# Designing a helical minibinder against a SnoaL-like sheet

An exposed leucine, surrounded by serines, arginines and a glutamine, marks the binding site on our target, a SnoaL-like domain-containing protein from Erythrobacteraceae. The site consists mostly of strands, and a 94-residue minibinder lays its second and third helices across them. All structures and binding effects described here are computed, and none has been measured.

Target sequence: MFRSHRGSPVSEALAFVAACNSRDAHALERLLAPQFTFTDSRGGVIEGVPAMLEALRAVRAVAPDLRVEIERHSSRGDTALLSGRSLTENADLACDTQWRAVVRDGKLVEWQAYGAPSEGSLVGLLSALVDAR

Starting binder: SDAREELERLFERLLDIRERFMESAENGSVDDANRIMYEFMNLWWEVEDFASENPSTDSDDDEDFREDIEALLSEFEEIHEEMYEASAEIRRSQ

Co-folded model of the target and the binder:
């Protein structure tokens, strides 16, 4: 049985994590839909590919050691569900986290984090640095 | 049966999580909604584990049980979409 065989939602989500962990802007450009949104656990949102690439570069100032490790994943329809950890020495951002990723037409359109309640806003910290430049 | 009772408890937890989430969305609390979505995801993994421990077979009793598992998974997908749409509405109201 065939449908259009883009990578599974899990495959695309894992590729996104790998690209973010390696700070690989070119990989992100290939993975992300133009209307992509990244939403952190406190409701902060990055909209669009240019803003996401800026955020990726700004991570160095906030949490240069930030990386995501995925421990389990599942998919239903266009959605990947993932759980794991955000790892960094920045205590405001280190946590056990779960994620929801939506993939349409082989592109990642949404990435949503559901972190522990005590964590800070990644988007908030990144936005403050970009604006302060 | 024990497996059937566990399935019923999973359904009850799902409905409770949905009710609490919708209440948090009505109150506009992003932090509460996020906390409840995290809880939902934990339930999702328990349902996945339950399904893998209770695989379907061809017997009539197993077919009824498999149908109940599939119904639980379908309900998860529907509720997940409802919770996601409500979460997006909360973010727009911020």
């Amino acid at each position: 049985m065939f449908r259009s065989h883009r990578g599974s939602p899990v495959s695309e989500a894992l590729a996104f994590v790998a690209a973010c962990n390696s700070r690989d802007a070119h990989a992100l450009e290939r993975l992300l839909a133009p209307q992509f949104t990244f939403t952190d656990s406190r409701g902060g949102v990055i909209e669009g590919v240019p803003a996401m690439l800026e955020a990726l570069r700004a991570v160095r100032a906030v949490a240069p050691d930030l990386r995501v490790e995925i421990e389990r994943h599942s998919s239903r329809g266009d959605t990947a569900l993932l759980s794991g950890r955000s790892l960094t020495e920045n205590a405001d951002l280190a946590c056990d986290t779960q994620w929801r990723a939506v993939v349409r037409d082989g592109k990642l359109v949404e990435w949503q984090a559901y972190g522990a309640p005590s964590e800070g806003s990644l988007v908030g910290l990144l936005s403050a640095l970009v604006d302060a430049r | 049966s024990d497996a059937r009772e566990e399935l019923e408890r999973l359904f009850e937890r799902l409905l409770d999580i949905r009710e609490r989430f919708m209440e948090s969305a009505e109150n506009g609390s992003v932090d509460d909604a996020n906390r409840i979505m995290y809880e939902f995801m934990n339930l999702w993994w328990e349902v996945e584990d339950f399904a893998s421990e209770n695989p379907s077979t061809d017997s009539d009793d197993d077919e009824d049980f498999r149908e109940d598992i599939e119904a639980l998974l379908s309900e998860f997908e529907e509720i997940h979409e409802e919770m996601y749409e409500a979460s997006a509405e909360i973010r727009r109201s911020q």

That leucine is the target's Leu81. Binder helix 2 covers it and the target's Gln98, while helix 3 reaches the target's Arg76 and Arg100. In each round a script mutates the incumbent, meaning the best binder so far, and the result is compared with that incumbent.

## The face of the sheet

Round 1 changes Trp45 to Leu, Glu48 to Phe and His80 to Tyr, and predicted affinity increases. On helix 2, Leu45 keeps the tryptophan's contacts with the target's Arg72, Ser74, Leu81 and Leu82, but gives up His73, Ser83 and a hydrogen bond to Gln98. Phe48 trades a hydrogen bond to the target's Ser74 for packing across Ser74, Ser75, Arg76, Thr79 and Leu81. On helix 3, Tyr80 replaces a hydrogen bond to the target's Arg100 with bonds to Gln112 and Tyr114, and lies against Arg100 and Tyr114.

Covering the exposed leucine with nonpolar side chains plausibly helps, but the pose also shifts, and no single mutation can take the credit. All three carry forward.

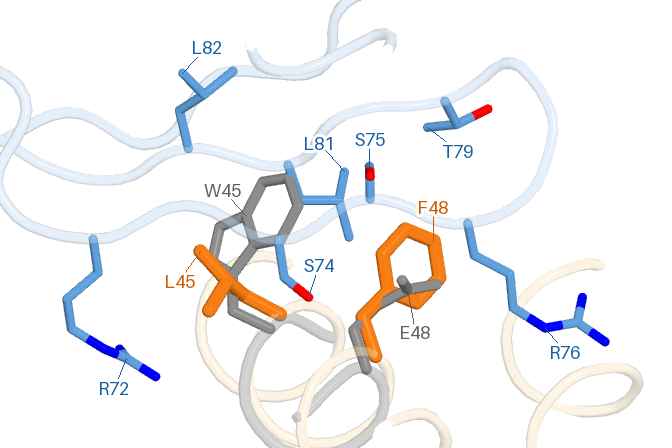
Trp45 to Leu and Glu48 to Phe near the target's Ser74, Arg76 and Leu81, with the old binder laid onto the new pose, old side chains gray, new ones orange and target residues blue. Here and below, any dashes link polar atoms that lie close in one sampled model; the text goes by what most predictions agree on, which may be fewer bonds.

Round 2 combines Asn42 to Ala, Trp44 to Glu and Tyr80 to His, for a predicted loss. On helix 2, Ala42 loses a hydrogen bond to the target's Arg72 and most of its contact with Gln98. Glu44 puts a charge against the target's Leu81 where a ring used to be, and His80 lacks the bond to the target's Gln112. Any of these could contribute.

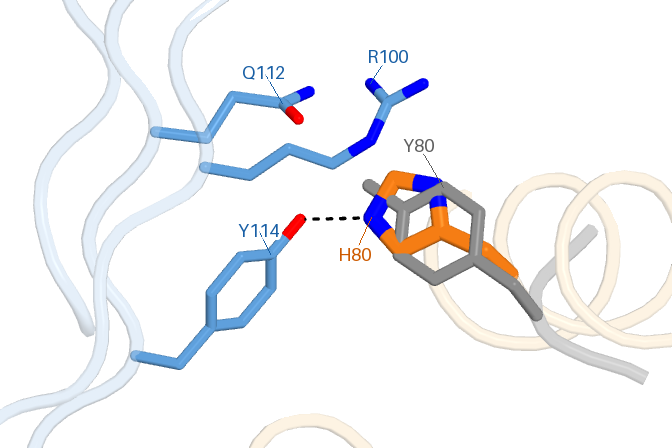
Tyr80 to His beside the target's Arg100, Gln112 and Tyr114.

Round 3 changes only Tyr84 to Phe, which is predicted to diminish binding. The mutation removes a hydroxyl from helix 3, but either ring merely grazes the target's Gln112 and Tyr114, so the contacts do not explain the result.

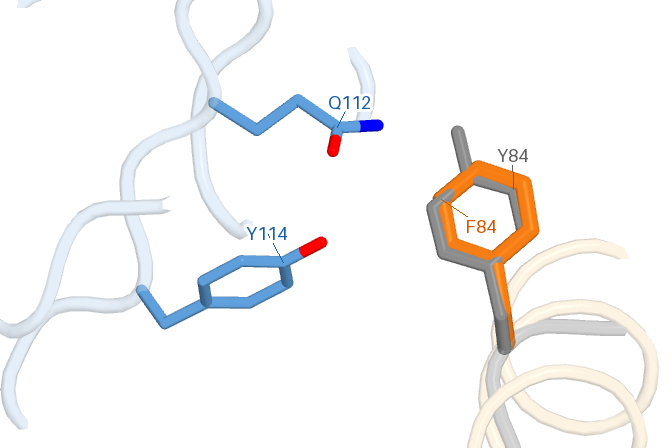
Tyr84 to Phe near the target's Gln112 and Tyr114.

In round 4, Tyr38 to Arg, Glu70 to Gln and Leu73 to Met give a large predicted loss. Tyr38, on helix 2, lies across the target's Asp96, Thr97, Gln98 and Gly115 and hydrogen-bonds to Gln98, whereas the flexible arginine only skims this surface. On helix 3, the target's Arg76 loses both its salt bridge with binder Glu70 and its packing with binder Leu73. Two patches are disturbed at once, so their shares of the cost are unknown.

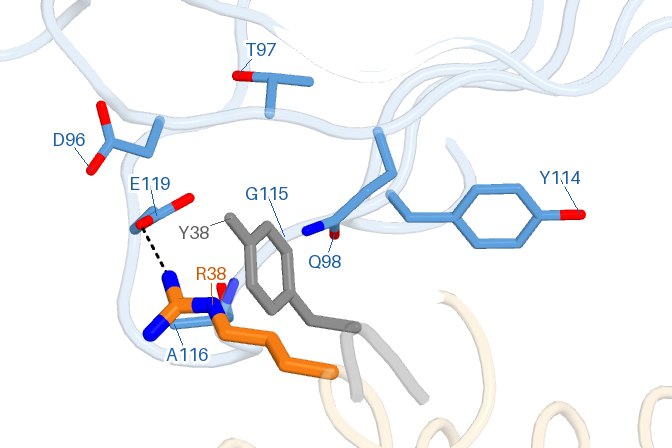
Tyr38 to Arg over the target's Asp96, Thr97, Gln98 and Gly115.

## The flanking loops and the Leu81 patch

Round 5 mutates Arg91 to Ser, and predicted affinity decreases sharply. From the end of helix 3, the arginine rests against the target's Arg42 and Gly43, while serine makes no lasting contact. The salt bridge from binder Asp31 to target Arg42 also disappears, as do helix 2 contacts with the target's Gly115 and Pro117. A long side chain here may steady this whole end of the interface.

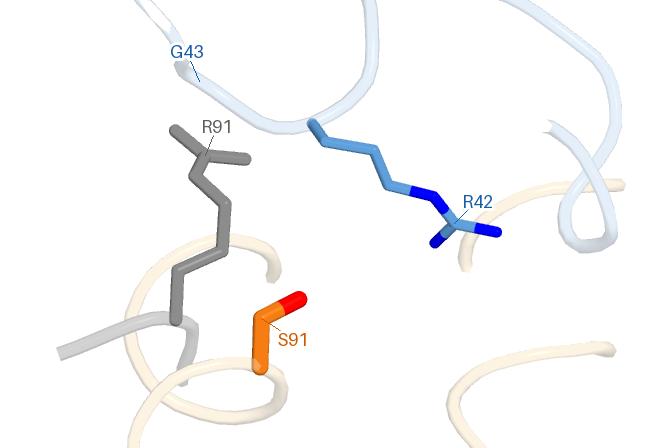
Arg91 to Ser beside the target's Arg42 and Gly43.

Round 6 brings Asn42 to Asp, Leu45 to Met and Glu46 to Leu, with a large predicted loss. Asp42 forms a salt bridge with the target's Arg72 but leaves Gln98, and Met45 exchanges the target's Ser74 for Ser83. Position 46 stays peripheral. Farther along, binder Tyr38 comes away from the target's Asp96 and Thr97. A new salt bridge is evidently no guarantee of a predicted gain.

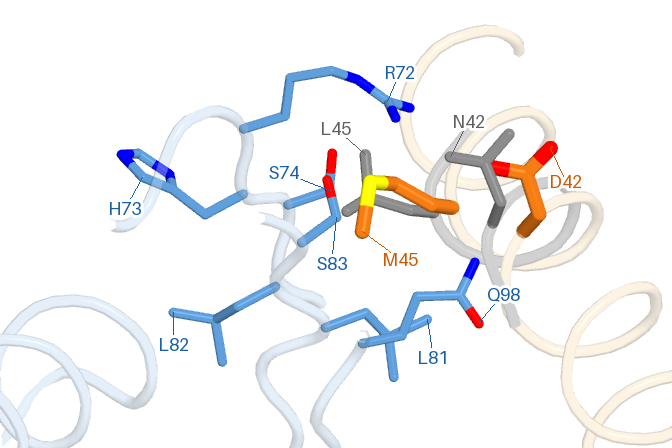
Leu45 to Met and Asn42 to Asp among the target's Arg72, Leu81, Ser83 and Gln98.

The mutations of round 7, Leu45 to Met, Glu70 to Leu and Arg91 to Lys, are predicted to diminish binding greatly. Met45 again loses the target's Ser74, Leu70 cannot form a salt bridge with the target's Arg76, and Lys91 keeps the target's Arg42 but not Gly43. Binder Tyr38 also loses its hydrogen bond. Methionine is a suspect in both this round and the previous one, though neither isolates it.

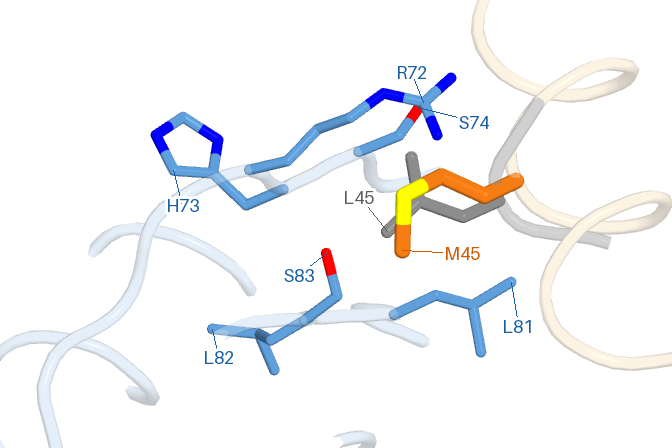
Leu45 to Met facing the target's Arg72, Ser74, Leu81 and Leu82.

Round 8 takes Arg35 to Ser, and the result is a predicted loss. Both side chains, early in helix 2, touch the target's loop residue Pro117. The contacts offer no explanation, although serine gives up both length and charge.

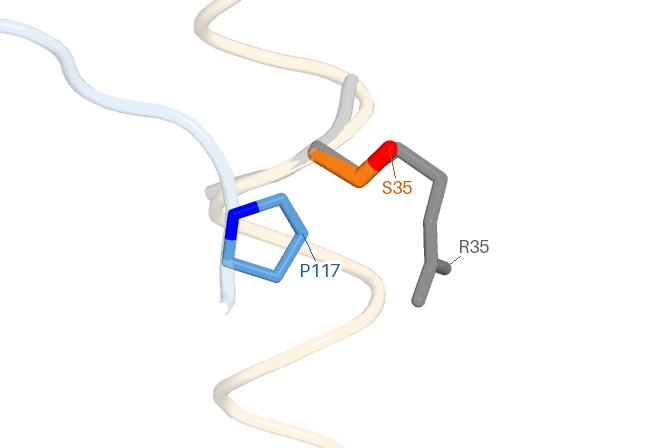
Arg35 to Ser next to the target's Pro117.

With Asn42 to Lys, Trp44 to Met and Leu45 to Gly in round 9, predicted affinity decreases. Lys42 loses the hydrogen bond to the target's Arg72 and brings a like charge near it, while Met44 still meets the target's Leu81. Gly45 has no side chain to cover the strands, which probably leaves the center underpacked.

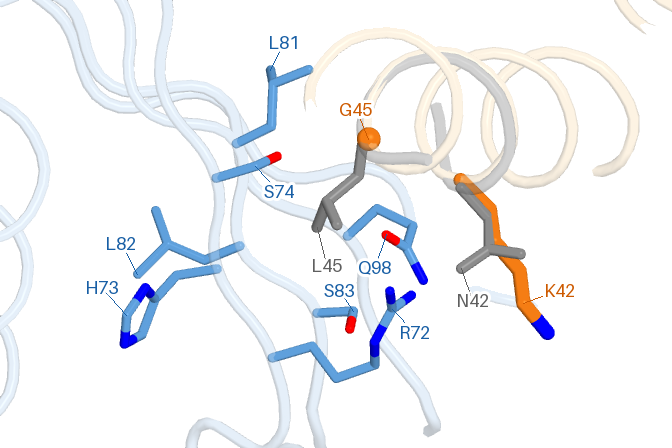
Leu45 to Gly and Asn42 to Lys opposite the target's Arg72, Leu81 and Gln98.

Round 10 tries Val30 to His, Leu45 to Phe and Tyr84 to Gly, and the predicted loss is large. Positions 30 and 84 lose contacts that were already faint. Phe45 reaches the target's His73 and Ser83 but leaves Ser74 and Leu81, and the pose shifts. The ring may be too bulky in this setting, and glycine may also destabilize helix 3.

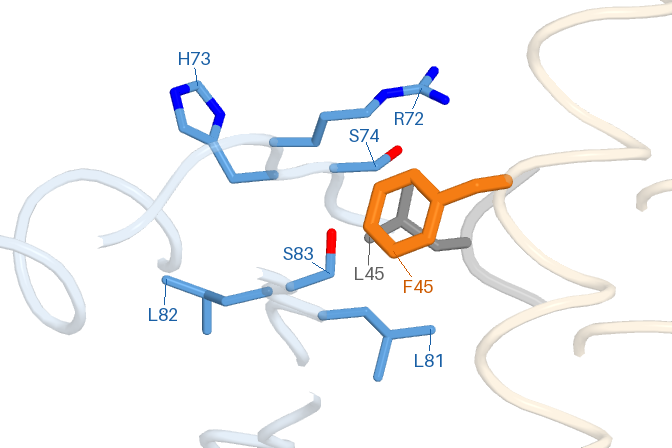
Leu45 to Phe by the target's Arg72, His73, Leu81 and Ser83.

## The rim of the interface

Round 11 joins Glu46 to Gln, Tyr84 to Phe and Arg91 to Lys, leaving predicted affinity about the same. Positions 46 and 84 remain marginal. Lys91 rests on the target's Arg42 and hydrogen-bonds to the backbone of Ser41, so lysine appears workable here. Because Phe84 alone gives a predicted loss, the other mutations may be offsetting it. The incumbent stays.

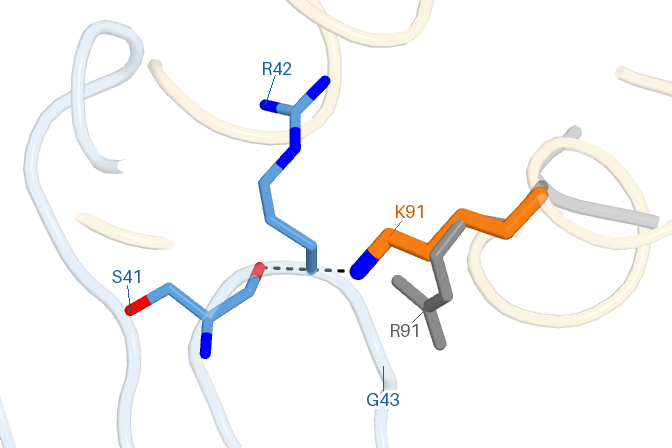
Arg91 to Lys beside the target's Ser41, Arg42 and Gly43.

In round 12, Asp49 to Ser, Leu73 to Val and Tyr84 to Lys produce no clear predicted change. On helix 2, Ser49 loses the aspartate's hydrogen bond to the target's Ser74. Val73 still touches the target's Arg76, and Lys84 stays at the fringe. The lost bond may therefore be worth little. None of these mutations is kept.

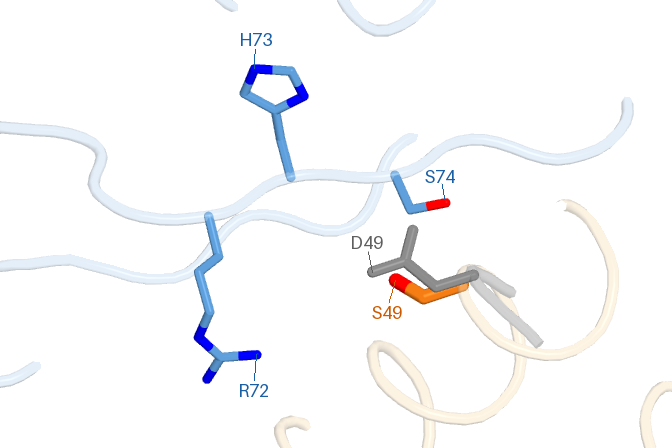
Asp49 to Ser near the target's Arg72, His73 and Ser74.

Round 13 changes Asn34 to His on helix 2, and predicted affinity decreases. The asparagine hardly reaches the target, whereas histidine lies against the target's Arg42 and hydrogen-bonds to it. However, binder Asp31 loses its salt bridge to that same arginine. The new contact seems to displace a more valuable one.

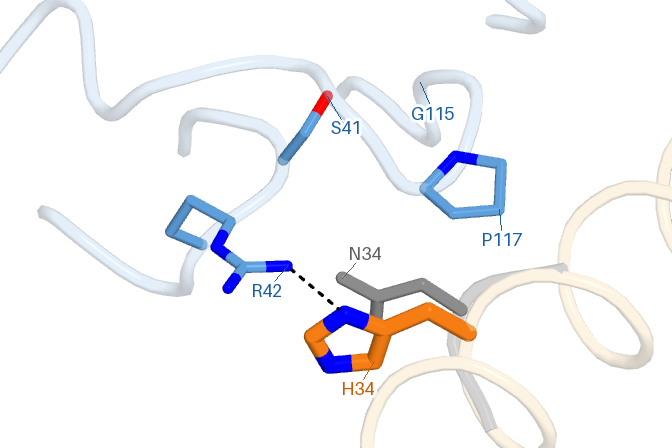
Asn34 to His among the target's Ser41, Arg42, Gly115 and Pro117.

Round 14 changes Asp49 to Ile, which is predicted to boost binding. The hydrogen bond to the target's Ser74 goes, and isoleucine only brushes Arg72, His73 and Ser74, so contacts alone do not account for the result. One possibility is that a carboxylate here pays more to shed water than its hydrogen bond returns. Ile49 joins the incumbent.

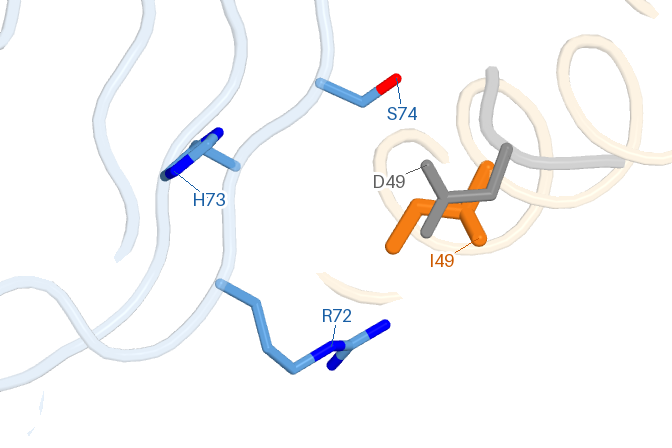
Asp49 to Ile near the target's Arg72, His73 and Ser74.

## Around the target's Tyr114 and Pro117

Round 15 makes Glu46 to Tyr, Ile49 to Val and Tyr80 to His, and predicted affinity holds roughly steady. Tyr46 finds no stable partner, and Val49 stays at the edge. His80 keeps the packing against the target's Arg100 and Tyr114 and the hydrogen bond to Tyr114, losing the one to Gln112. New contacts, from binder Asn42 to target Gln98 and binder Trp44 to target Arg100, may compensate. The incumbent is retained.

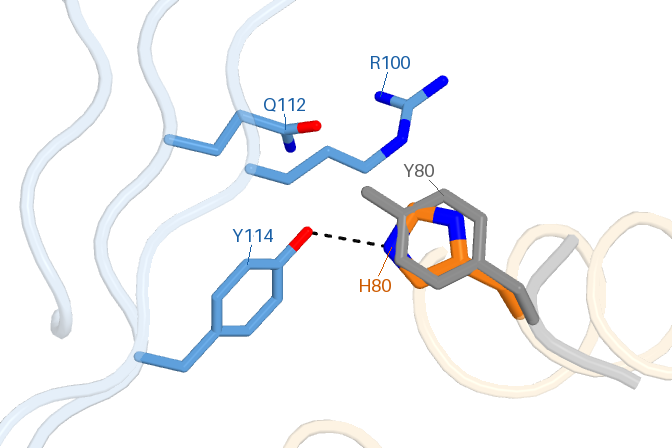
Tyr80 to His facing the target's Arg100, Gln112 and Tyr114.

Round 16 makes Glu46 to Tyr, Ile49 to Gln and Tyr80 to Leu, for a large predicted loss. Positions 46 and 49 again have little or no contact. Leu80 touches only the target's Arg100, with no ring to lay against Tyr114 and no polar group for hydrogen bonds. Comparison with round 15 points toward position 80, although position 49 differs too.

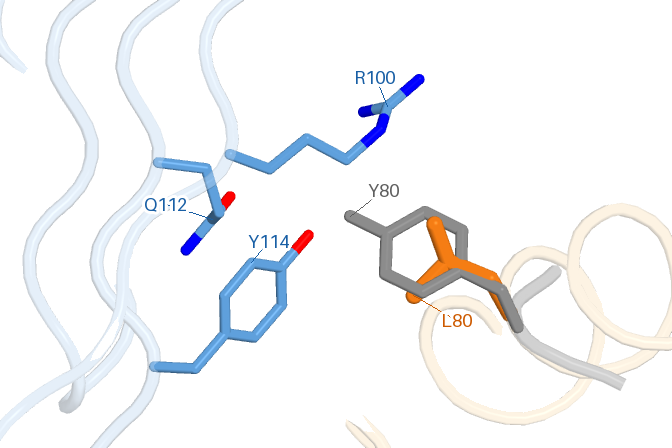
Tyr80 to Leu facing the target's Arg100, Gln112 and Tyr114.

Arg35 to Lys, in round 17, leaves predicted binding essentially unchanged and is not adopted. Lysine meets the target's Pro117 as arginine does. Set beside the serine of round 8, this suggests that length or positive charge matters here.

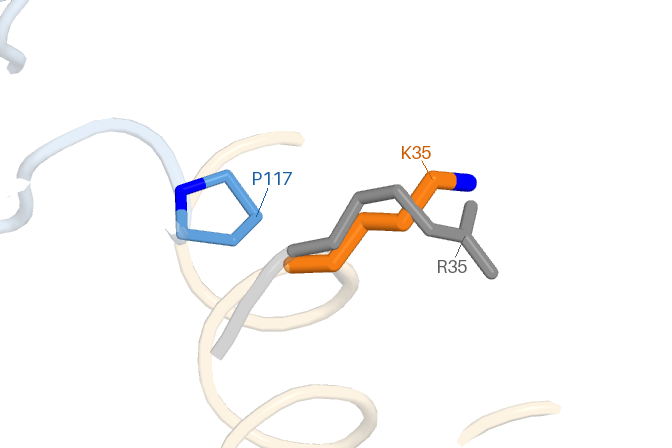
Arg35 to Lys next to the target's Pro117.

## The strand bearing the target's Ser75

Round 18 introduces Trp44 to Val, Phe48 to Tyr and Ser52 to His, and predicted affinity decreases. Val44 still touches the target's Leu81, and His52 gains a hydrogen bond to the target's Ser75 backbone. Packing thins, however: Tyr48 loses the target's Thr79, binder Leu45 loses target Leu82, and binder Tyr80 no longer lies against target Tyr114. New polar contacts, here and elsewhere, apparently fail to make up the difference, and the incumbent stands.

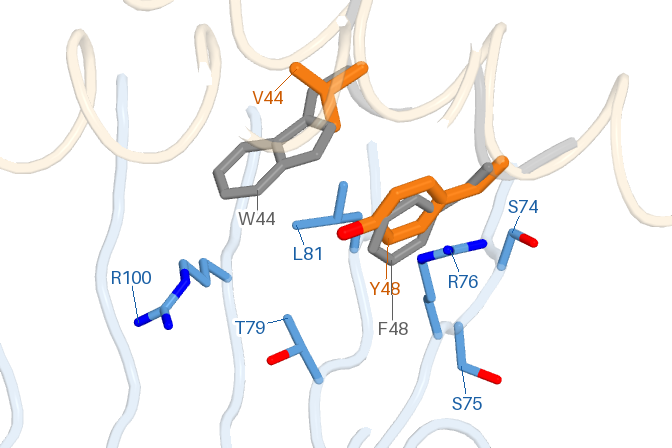
Phe48 to Tyr and Trp44 to Val over the target's Ser75, Arg76, Thr79 and Leu81.

## The whole interface

The best design is the one from round 14. It carries Trp45 to Leu, Glu48 to Phe, Asp49 to Ile and His80 to Tyr, with a large predicted gain over the start and a confidently modelled interface.

Final binder: SDAREELERLFERLLDIRERFMESAENGSVDDANRIMYEFMNLWLEVFIFASENPSTDSDDDEDFREDIEALLSEFEEIYEEMYEASAEIRRSQ

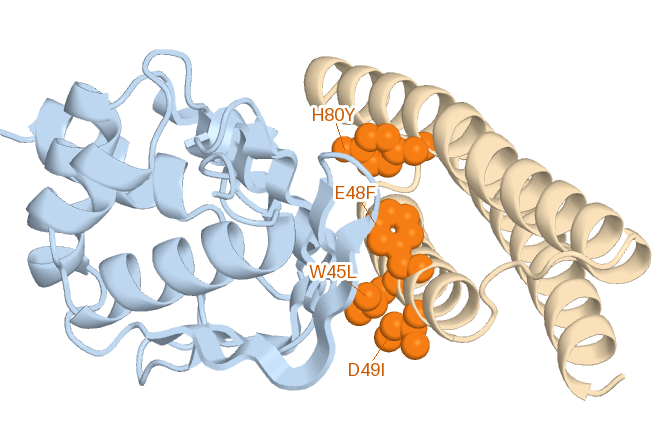
The final complex, with the target pale blue, the binder pale orange and the side chains that differ from the start as orange spheres.

The predictions favor a nonpolar cover for the target's Leu81, supplied by binder Trp44, Leu45 and Phe48, with isoleucine preferred to aspartate at neighboring position 49. They also favor rings that both pack and hydrogen-bond: binder Tyr38 at the target's Gln98, and binder Tyr80 at the target's Gln112 and Tyr114. Most of these preferences are inferred from mutations made in groups.

Around that center, the favored design gives the target's arginines polar partners, pairing binder Asp31 with Arg42, binder Asn42 with Arg72 and binder Glu70 with Arg76. It keeps long, basic side chains at binder positions 35 and 91, and tyrosine at 84. The predictions argue against serine at 35 or 91 and, less directly, against glycine, methionine or phenylalanine at 45 and the removal of the ring at 38 or 80. They also discourage adding a hydrogen bond at the expense of existing packing or a salt bridge.